The binder covers a largely helical surface of an HPr family phosphocarrier protein from Clostridium, where small and nonpolar side chains lie alongside a few charged ones, with further contacts on neighbouring loops and a strand. It is a 92-residue minibinder that meets this surface with its second and third helices. None of these binders has been made or assayed: all structures and outcomes are computed.

Target sequence: MIQNYVKINNKTGIHAIPATMITKVAREFEARISMFKSTDYCNACVSTDILSMNLVHGDELLLVAEGYDELQAIEEMKKLIESDFGI

Starting binder: SRKRRVIRILKRELRNKFDELERAYREAGSDDPVARRQFRAARIMKRQALAYLDEIERNDVDAVADDAFNRLADNVLIIVDDFEGLIRRLRQ

Target residues are always labelled as such; all others belong to the binder. Each variant adds script-chosen swaps to the running best, initially the starting binder.

## Variant 1

The p.Ala41Val/p.Asp74Tyr mutant is predicted to bind far less avidly than the running best and is dropped. Beforehand, Ala41 in helix 2 rests against target Ser52, and Asp74 in helix 3 forms a salt bridge with target Lys24. The variant cannot be placed reliably. Valine may crowd a close approach, and tyrosine trades charge for bulk, but their effects cannot be separated.

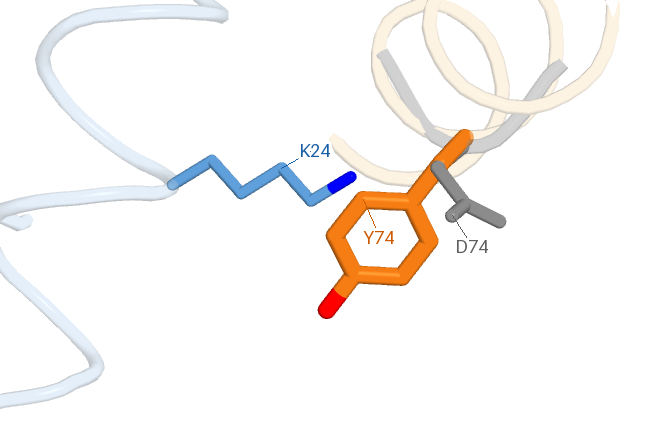
The p.Asp74Tyr swap beside target Lys24, overlaid on the earlier pose, with the old side chain gray, the new one orange and target residues blue. Only one of the repeated predictions is pictured each time, with dashes for its possible hydrogen bonds; some don't hold up in repeat predictions, and the text doesn't count them.

## Variant 2

The predicted effect of p.Asn75Leu on binding is an improvement, and this variant becomes the running best. Asn75 in helix 3 touches only target Thr20, whereas leucine also reaches target Met21 and Lys24. A nonpolar side chain probably suits the methionine and the lysine's hydrocarbon stem, enough to outweigh the accompanying loss of the Asp74 salt bridge.

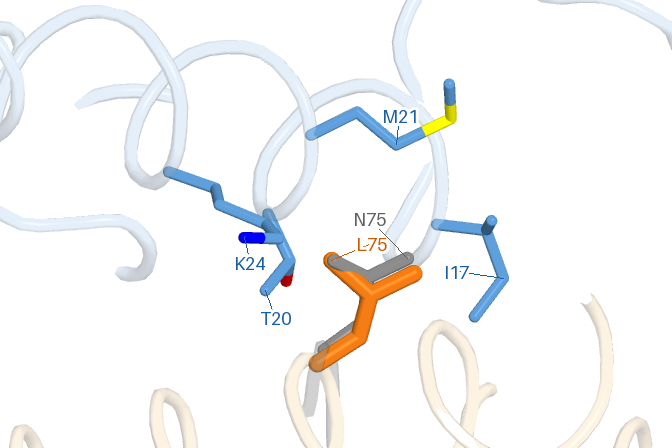
The p.Asn75Leu swap with target Ile17, Thr20, Met21 and Lys24.

## Variant 3

The computed annotation for p.Gln48Glu is strongly affinity-reducing, and the running best stands. Gln48 in helix 2 lies against target Ala16 and hydrogen-bonds to its backbone; with glutamate, no dependable pose emerges. The two side chains are nearly identical in shape, which suggests that the added negative charge is poorly accommodated in this particular binder.

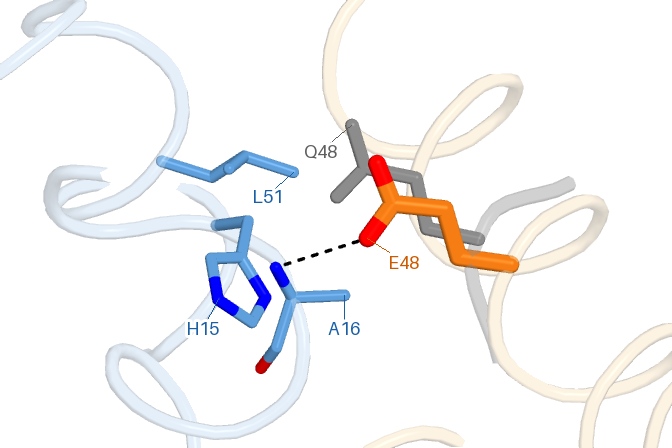
The p.Gln48Glu swap with target His15, Ala16 and Leu51.

## Variant 4

The p.Tyr52Trp/p.Asp82Pro mutant is expected to bind much less avidly and is discarded. Tyr52 in helix 2 contacts target Ile17. Asp82 in helix 3 pairs with target Arg27, touches target Val46, and hydrogen-bonds to both backbone and side chain of target Ser47. The variant's placement is uncertain. Proline cannot supply those polar bonds and may distort the helix, although the larger tryptophan could also contribute.

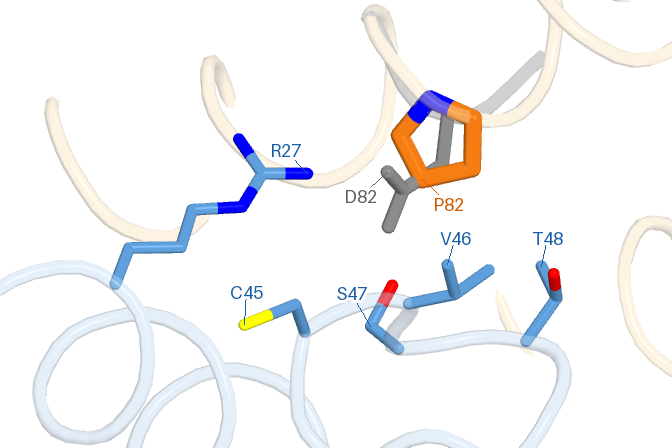
The p.Asp82Pro swap, overlaid on the earlier pose, with target Arg27, Cys45, Val46, Ser47 and Thr48.

## Variant 5

The modelled effect of p.Arg37Lys/p.Gln48Glu on binding is a large reduction, so the pair is not kept. Arg37 in helix 2 forms a salt bridge with target Asp40 and hydrogen-bonds to the backbone and side chain of target Ser52. Lysine keeps the charge but lacks arginine's branched array of donors. No trustworthy pose results, but p.Gln48Glu alone does the same in this background, so the cost of lysine is unknown.

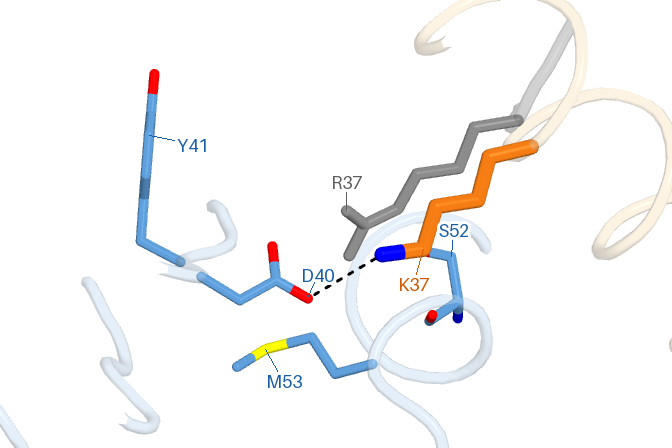
The p.Arg37Lys swap with target Asp40, Tyr41, Ser52 and Met53.

## Variant 6

The prediction for p.Arg26Asp/p.Arg36Ile/p.Ile44Arg/p.Arg88Asp is affinity-enhancing, and all four swaps carry forward. Ile44 in helix 2 simply leans on target Leu51. Arginine preserves that contact and adds hydrogen bonds to the backbone of target Leu51 and to target Asn54, as suits a long side chain with a polar tip. These bonds plausibly explain the gain. Positions 26, 36 and 88 make no lasting target contact before or after, but their swaps make the binder more negative and may also matter.

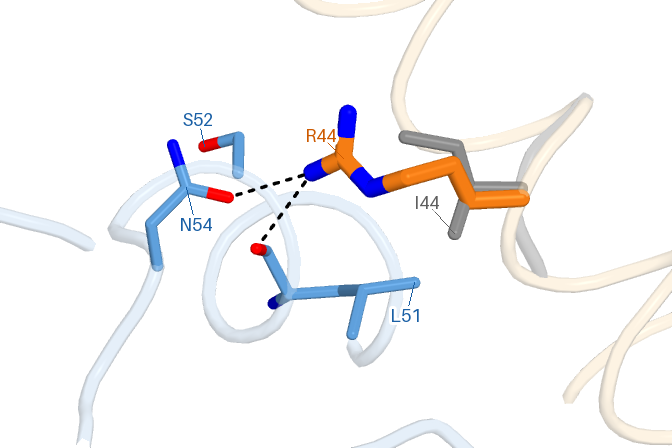
The p.Ile44Arg swap with target Leu51, Ser52 and Asn54.

## Variant 7

The p.Gln48Glu mutant is now predicted to bind more avidly than the running best, and replaces it. Glutamate keeps glutamine's contact with target Ala16 and a hydrogen bond to its backbone, so the contacts do not explain the reversal from variant 3. One possibility is that the newly acquired Arg44, a helical turn away, offsets the negative charge, though any swap from variant 6 could be responsible.

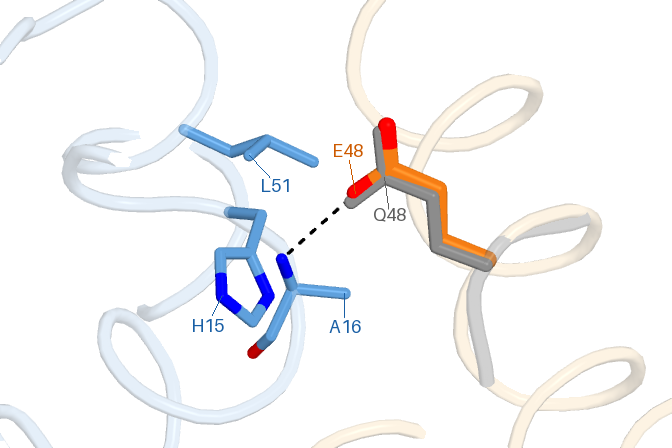
The p.Gln48Glu swap beside target His15, Ala16 and Leu51.

## Variant 8

The expected effect of p.Arg44Leu/p.Ile79Val/p.Asp81Asn/p.Asp82Gln on binding is a large reduction, and none is retained. The binder adopts a different pose, in which positions 44 and 82 disengage and position 79 loses target Thr20. Asp81 in helix 3 pairs with target Arg27, whereas Asn81 lies against target Ile17 and Thr20, hydrogen-bonding to the latter. Neutralizing both partners of target Arg27 may help unseat the binder.

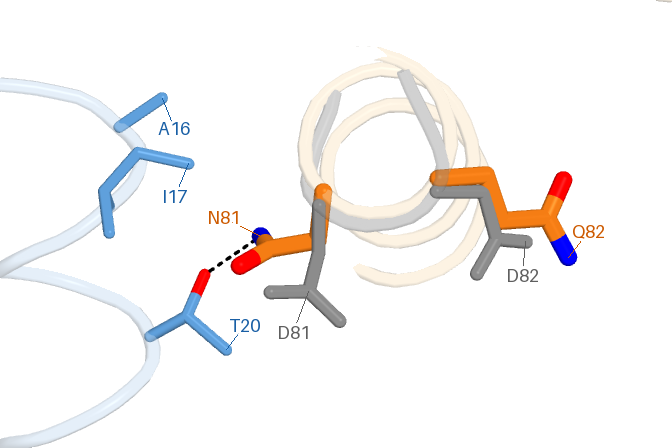
The p.Asp81Asn/p.Asp82Gln swaps with target Ala16, Ile17 and Thr20, the earlier binder superposed on the variant's pose.

## Variant 9

The computed annotation for p.Ala49Gly/p.Tyr52His is strongly affinity-reducing, leaving the running best unchanged. Ala49 in helix 2 grazes target Ala16, while Tyr52 covers target Ile17. The variant sits differently, with neither new residue in steady contact. Glycine may loosen the helix, and the smaller, more polar histidine may be a poorer partner for isoleucine.

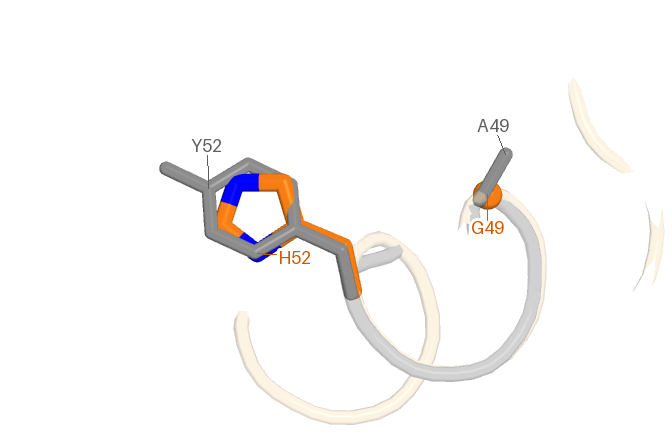
The p.Ala49Gly/p.Tyr52His swaps, the earlier binder superposed on the variant's pose, with no target residue near enough to draw.

## Variant 10

The p.Arg37Phe/p.Arg44Pro/p.Met45Ile/p.Leu75Ile mutant is modelled as binding far less avidly and is set aside. All four original residues engage the target, Met45 nestling among target Ala16, Ser47, Thr48 and Leu51. In the altered pose, none of their replacements holds a contact. Lost arginine hydrogen bonds, a proline within helix 2 and the stiffer branching of isoleucine are all plausible causes.

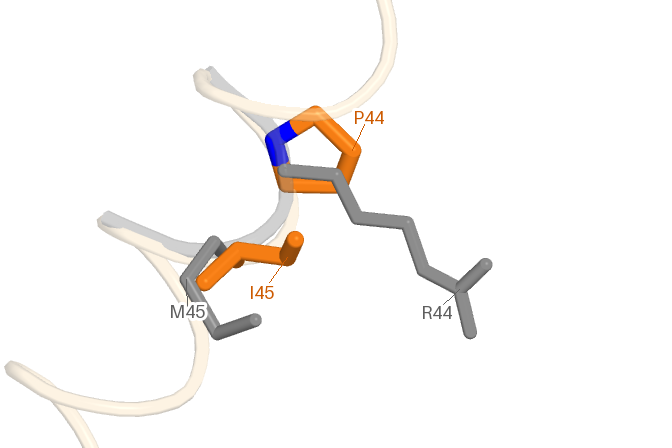
The p.Arg44Pro/p.Met45Ile swaps, the earlier binder superposed on the variant's pose, with no target residue within drawing range.

## Variant 11

The predicted effect of p.Glu48Val/p.Asp81Ser on binding is a steep reduction, and both are dropped. The pose changes: Val48 loses target Ala16, and Ser81 merely brushes target Ile17 and Thr20 instead of pairing with target Arg27. Each contacting helix gives up a polar link that probably helps orient it.

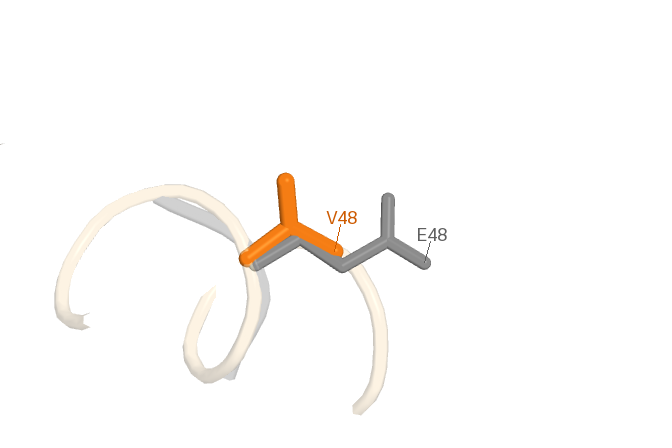
The p.Glu48Val swap, the earlier binder superposed on the variant's pose, with no target residue close enough to show.

## Variant 12

The prediction for p.Val80Ile is roughly affinity-neutral, and the running best keeps valine. Neither side chain at this helix 3 position contacts the target consistently, so the extra carbon presumably has little to act on.

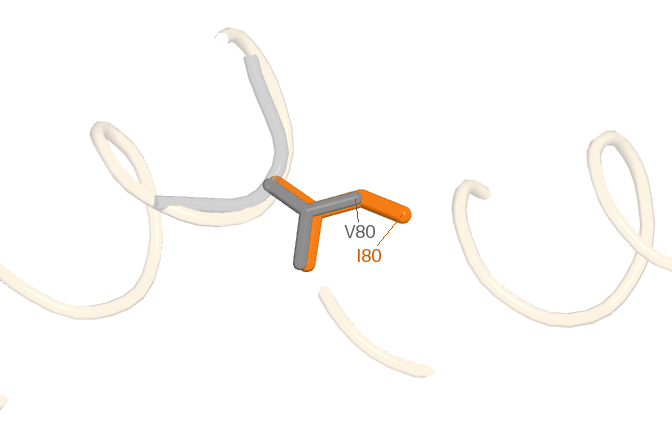
The p.Val80Ile swap, with no target residue near enough to draw.

## Variant 13

The p.Ile78Met mutant is expected to bind far less avidly and is not kept. Ile78 in helix 3 fits against target Thr20, Thr23 and Lys24, whereas the methionine variant has no well-defined pose. Both side chains are nonpolar, suggesting that this patch needs isoleucine's compact, branched shape.

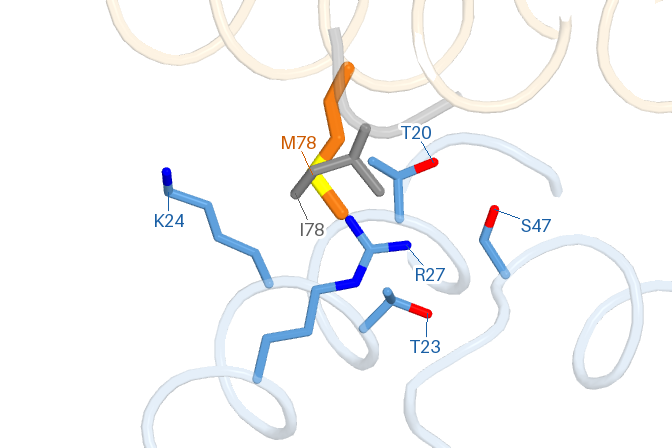
The p.Ile78Met swap with target Thr20, Thr23, Lys24, Arg27 and Ser47.

## Variant 14

The computed effect of p.Ile78Leu on binding is also a large reduction, so isoleucine stays. Leucine has the same atoms but branches one carbon farther from the backbone, and again the binder cannot be placed with confidence. Together with variant 13, this implies that branching next to the backbone matters for the fit against the target helix.

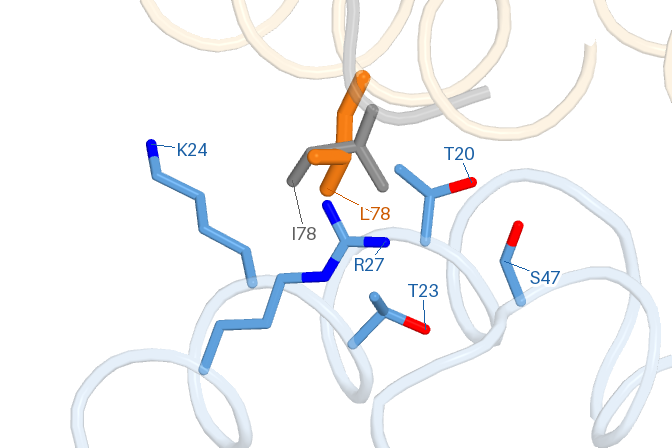
The p.Ile78Leu swap with target Thr20, Thr23, Lys24, Arg27 and Ser47.

## Variant 15

The modelled annotation for p.Met45Val/p.Asp74Gln is strongly affinity-reducing, and the pair is discarded. Met45 spans target Ala16, Ser47, Thr48 and Leu51, while Asp74 by now only rests against target Lys24. No reliable pose is found. Valine is probably too short to replace methionine, though neither swap is tested alone.

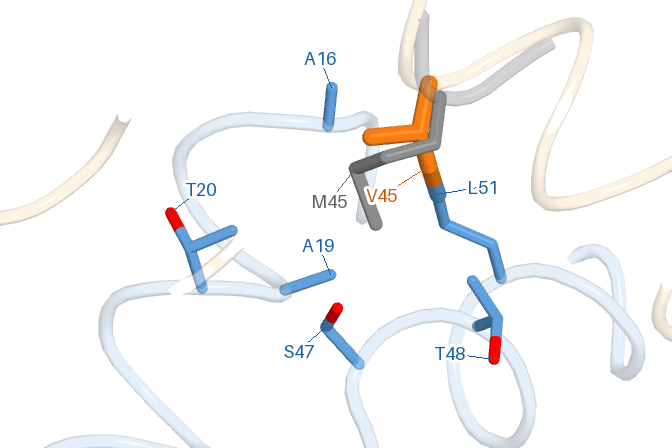
The p.Met45Val swap with target Ala16, Ala19, Thr20, Ser47, Thr48 and Leu51.

## Variant 16

The p.Arg44Asp/p.Asp81Pro/p.Asp82Phe/p.Leu86Phe mutant is predicted to bind much less avidly and is dropped. The binder is repositioned, losing the Arg44 hydrogen bonds, both salt bridges to target Arg27 and the faint contact of Leu86 with target Thr48. Pro81 only skims target Ile17. Charge reversal, a helix-breaking proline and added aromatic bulk could each contribute.

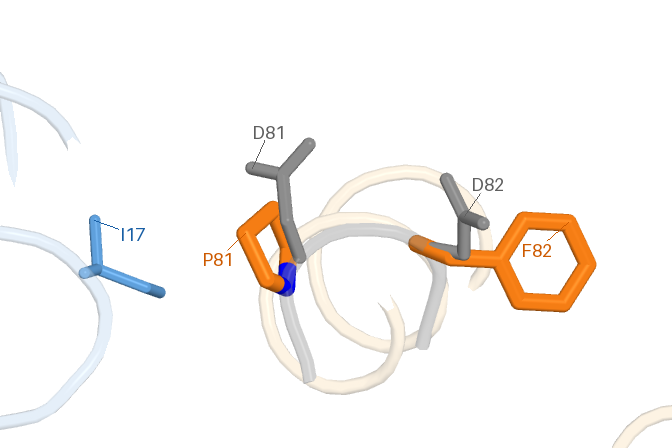
The p.Asp81Pro/p.Asp82Phe swaps with target Ile17, the earlier binder superposed on the variant's pose.

## Variant 17

The expected effect of p.Asp81Asn on binding is a large reduction, so aspartate remains. The salt bridge to target Arg27 disappears, asparagine finds no stable partner, and Ile78 loses touch with target Thr23. Because the swap preserves size while removing charge, it points to the charge pairing as the important feature.

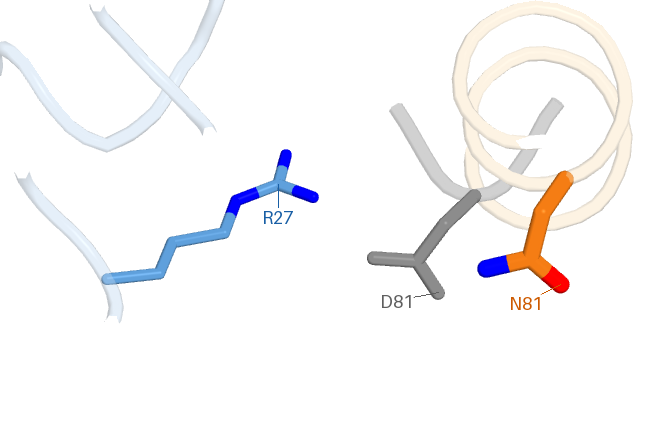
The p.Asp81Asn swap with target Arg27.

## Variant 18

The prediction for p.Gln38Gly/p.Ala49Val is affinity-enhancing, and both swaps enter the running best. Gln38 in helix 2, originally hydrogen-bonded to target Asp49, by now only grazes it, so glycine gives up little. Ala49 lightly touches target Ala16, and valine extends that light contact to target Ile17. Extra nonpolar coverage may help, but such faint contacts do not settle which swap is responsible.

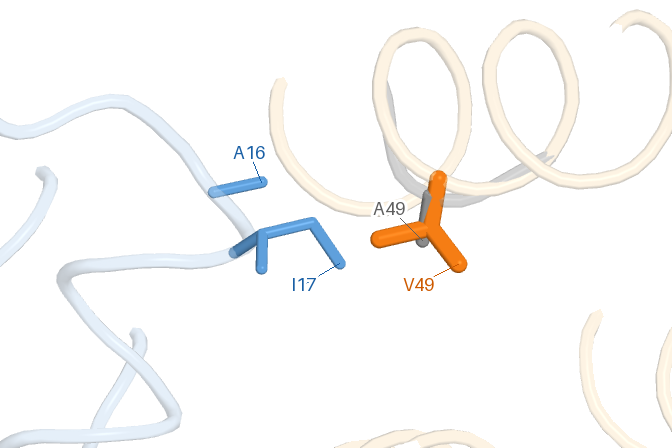
The p.Ala49Val swap with target Ala16 and Ile17.

## Overall best design

The best design is variant 18, which carries p.Arg26Asp/p.Arg36Ile/p.Gln38Gly/p.Ile44Arg/p.Gln48Glu/p.Ala49Val/p.Asn75Leu/p.Arg88Asp. It is predicted to bind far better than the starting binder, with a confidently modelled interface.

Final binder: SRKRRVIRILKRELRNKFDELERAYDEAGSDDPVAIRGFRAARRMKREVLAYLDEIERNDVDAVADDAFNRLADLVLIIVDDFEGLIDRLRQ

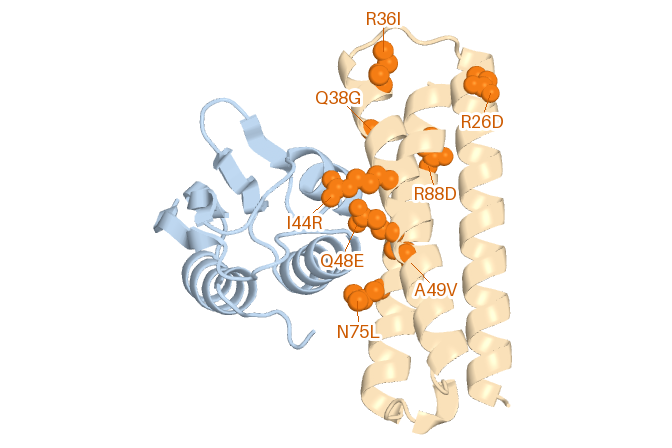
The whole final complex, with the target pale blue, the binder pale orange and side chains that differ from the start as orange spheres.

## What the target favors

On helix 3, the predictions favor nonpolar side chains of the proper shape against target Thr20, Met21 and Lys24: leucine at 75 and specifically isoleucine at 78. They also favor aspartates at 81 and 82 facing target Arg27, the latter also bonding to target Ser47, although only Asp81 is tested alone. Ile79 and Phe83 complete this face against target Thr20 and Thr48, respectively.

On helix 2, where the evidence comes mostly from combined swaps, the favored arrangement has Arg37 at target Asp40 and Ser52, a small residue at 41, and Arg44 at target Leu51 and Asn54. A long nonpolar Met45 sits centrally, with Val49 and Tyr52 toward target Ile17. Glutamate at 48 is favored only once the group of swaps including Arg44 is present.

The predictions argue against neutralizing the acidic pair, reshaping Ile78 and, less directly, shortening Met45 or placing proline in either contacting helix. Even conservative swaps can be costly on this surface, and their value can depend on the rest of the binder.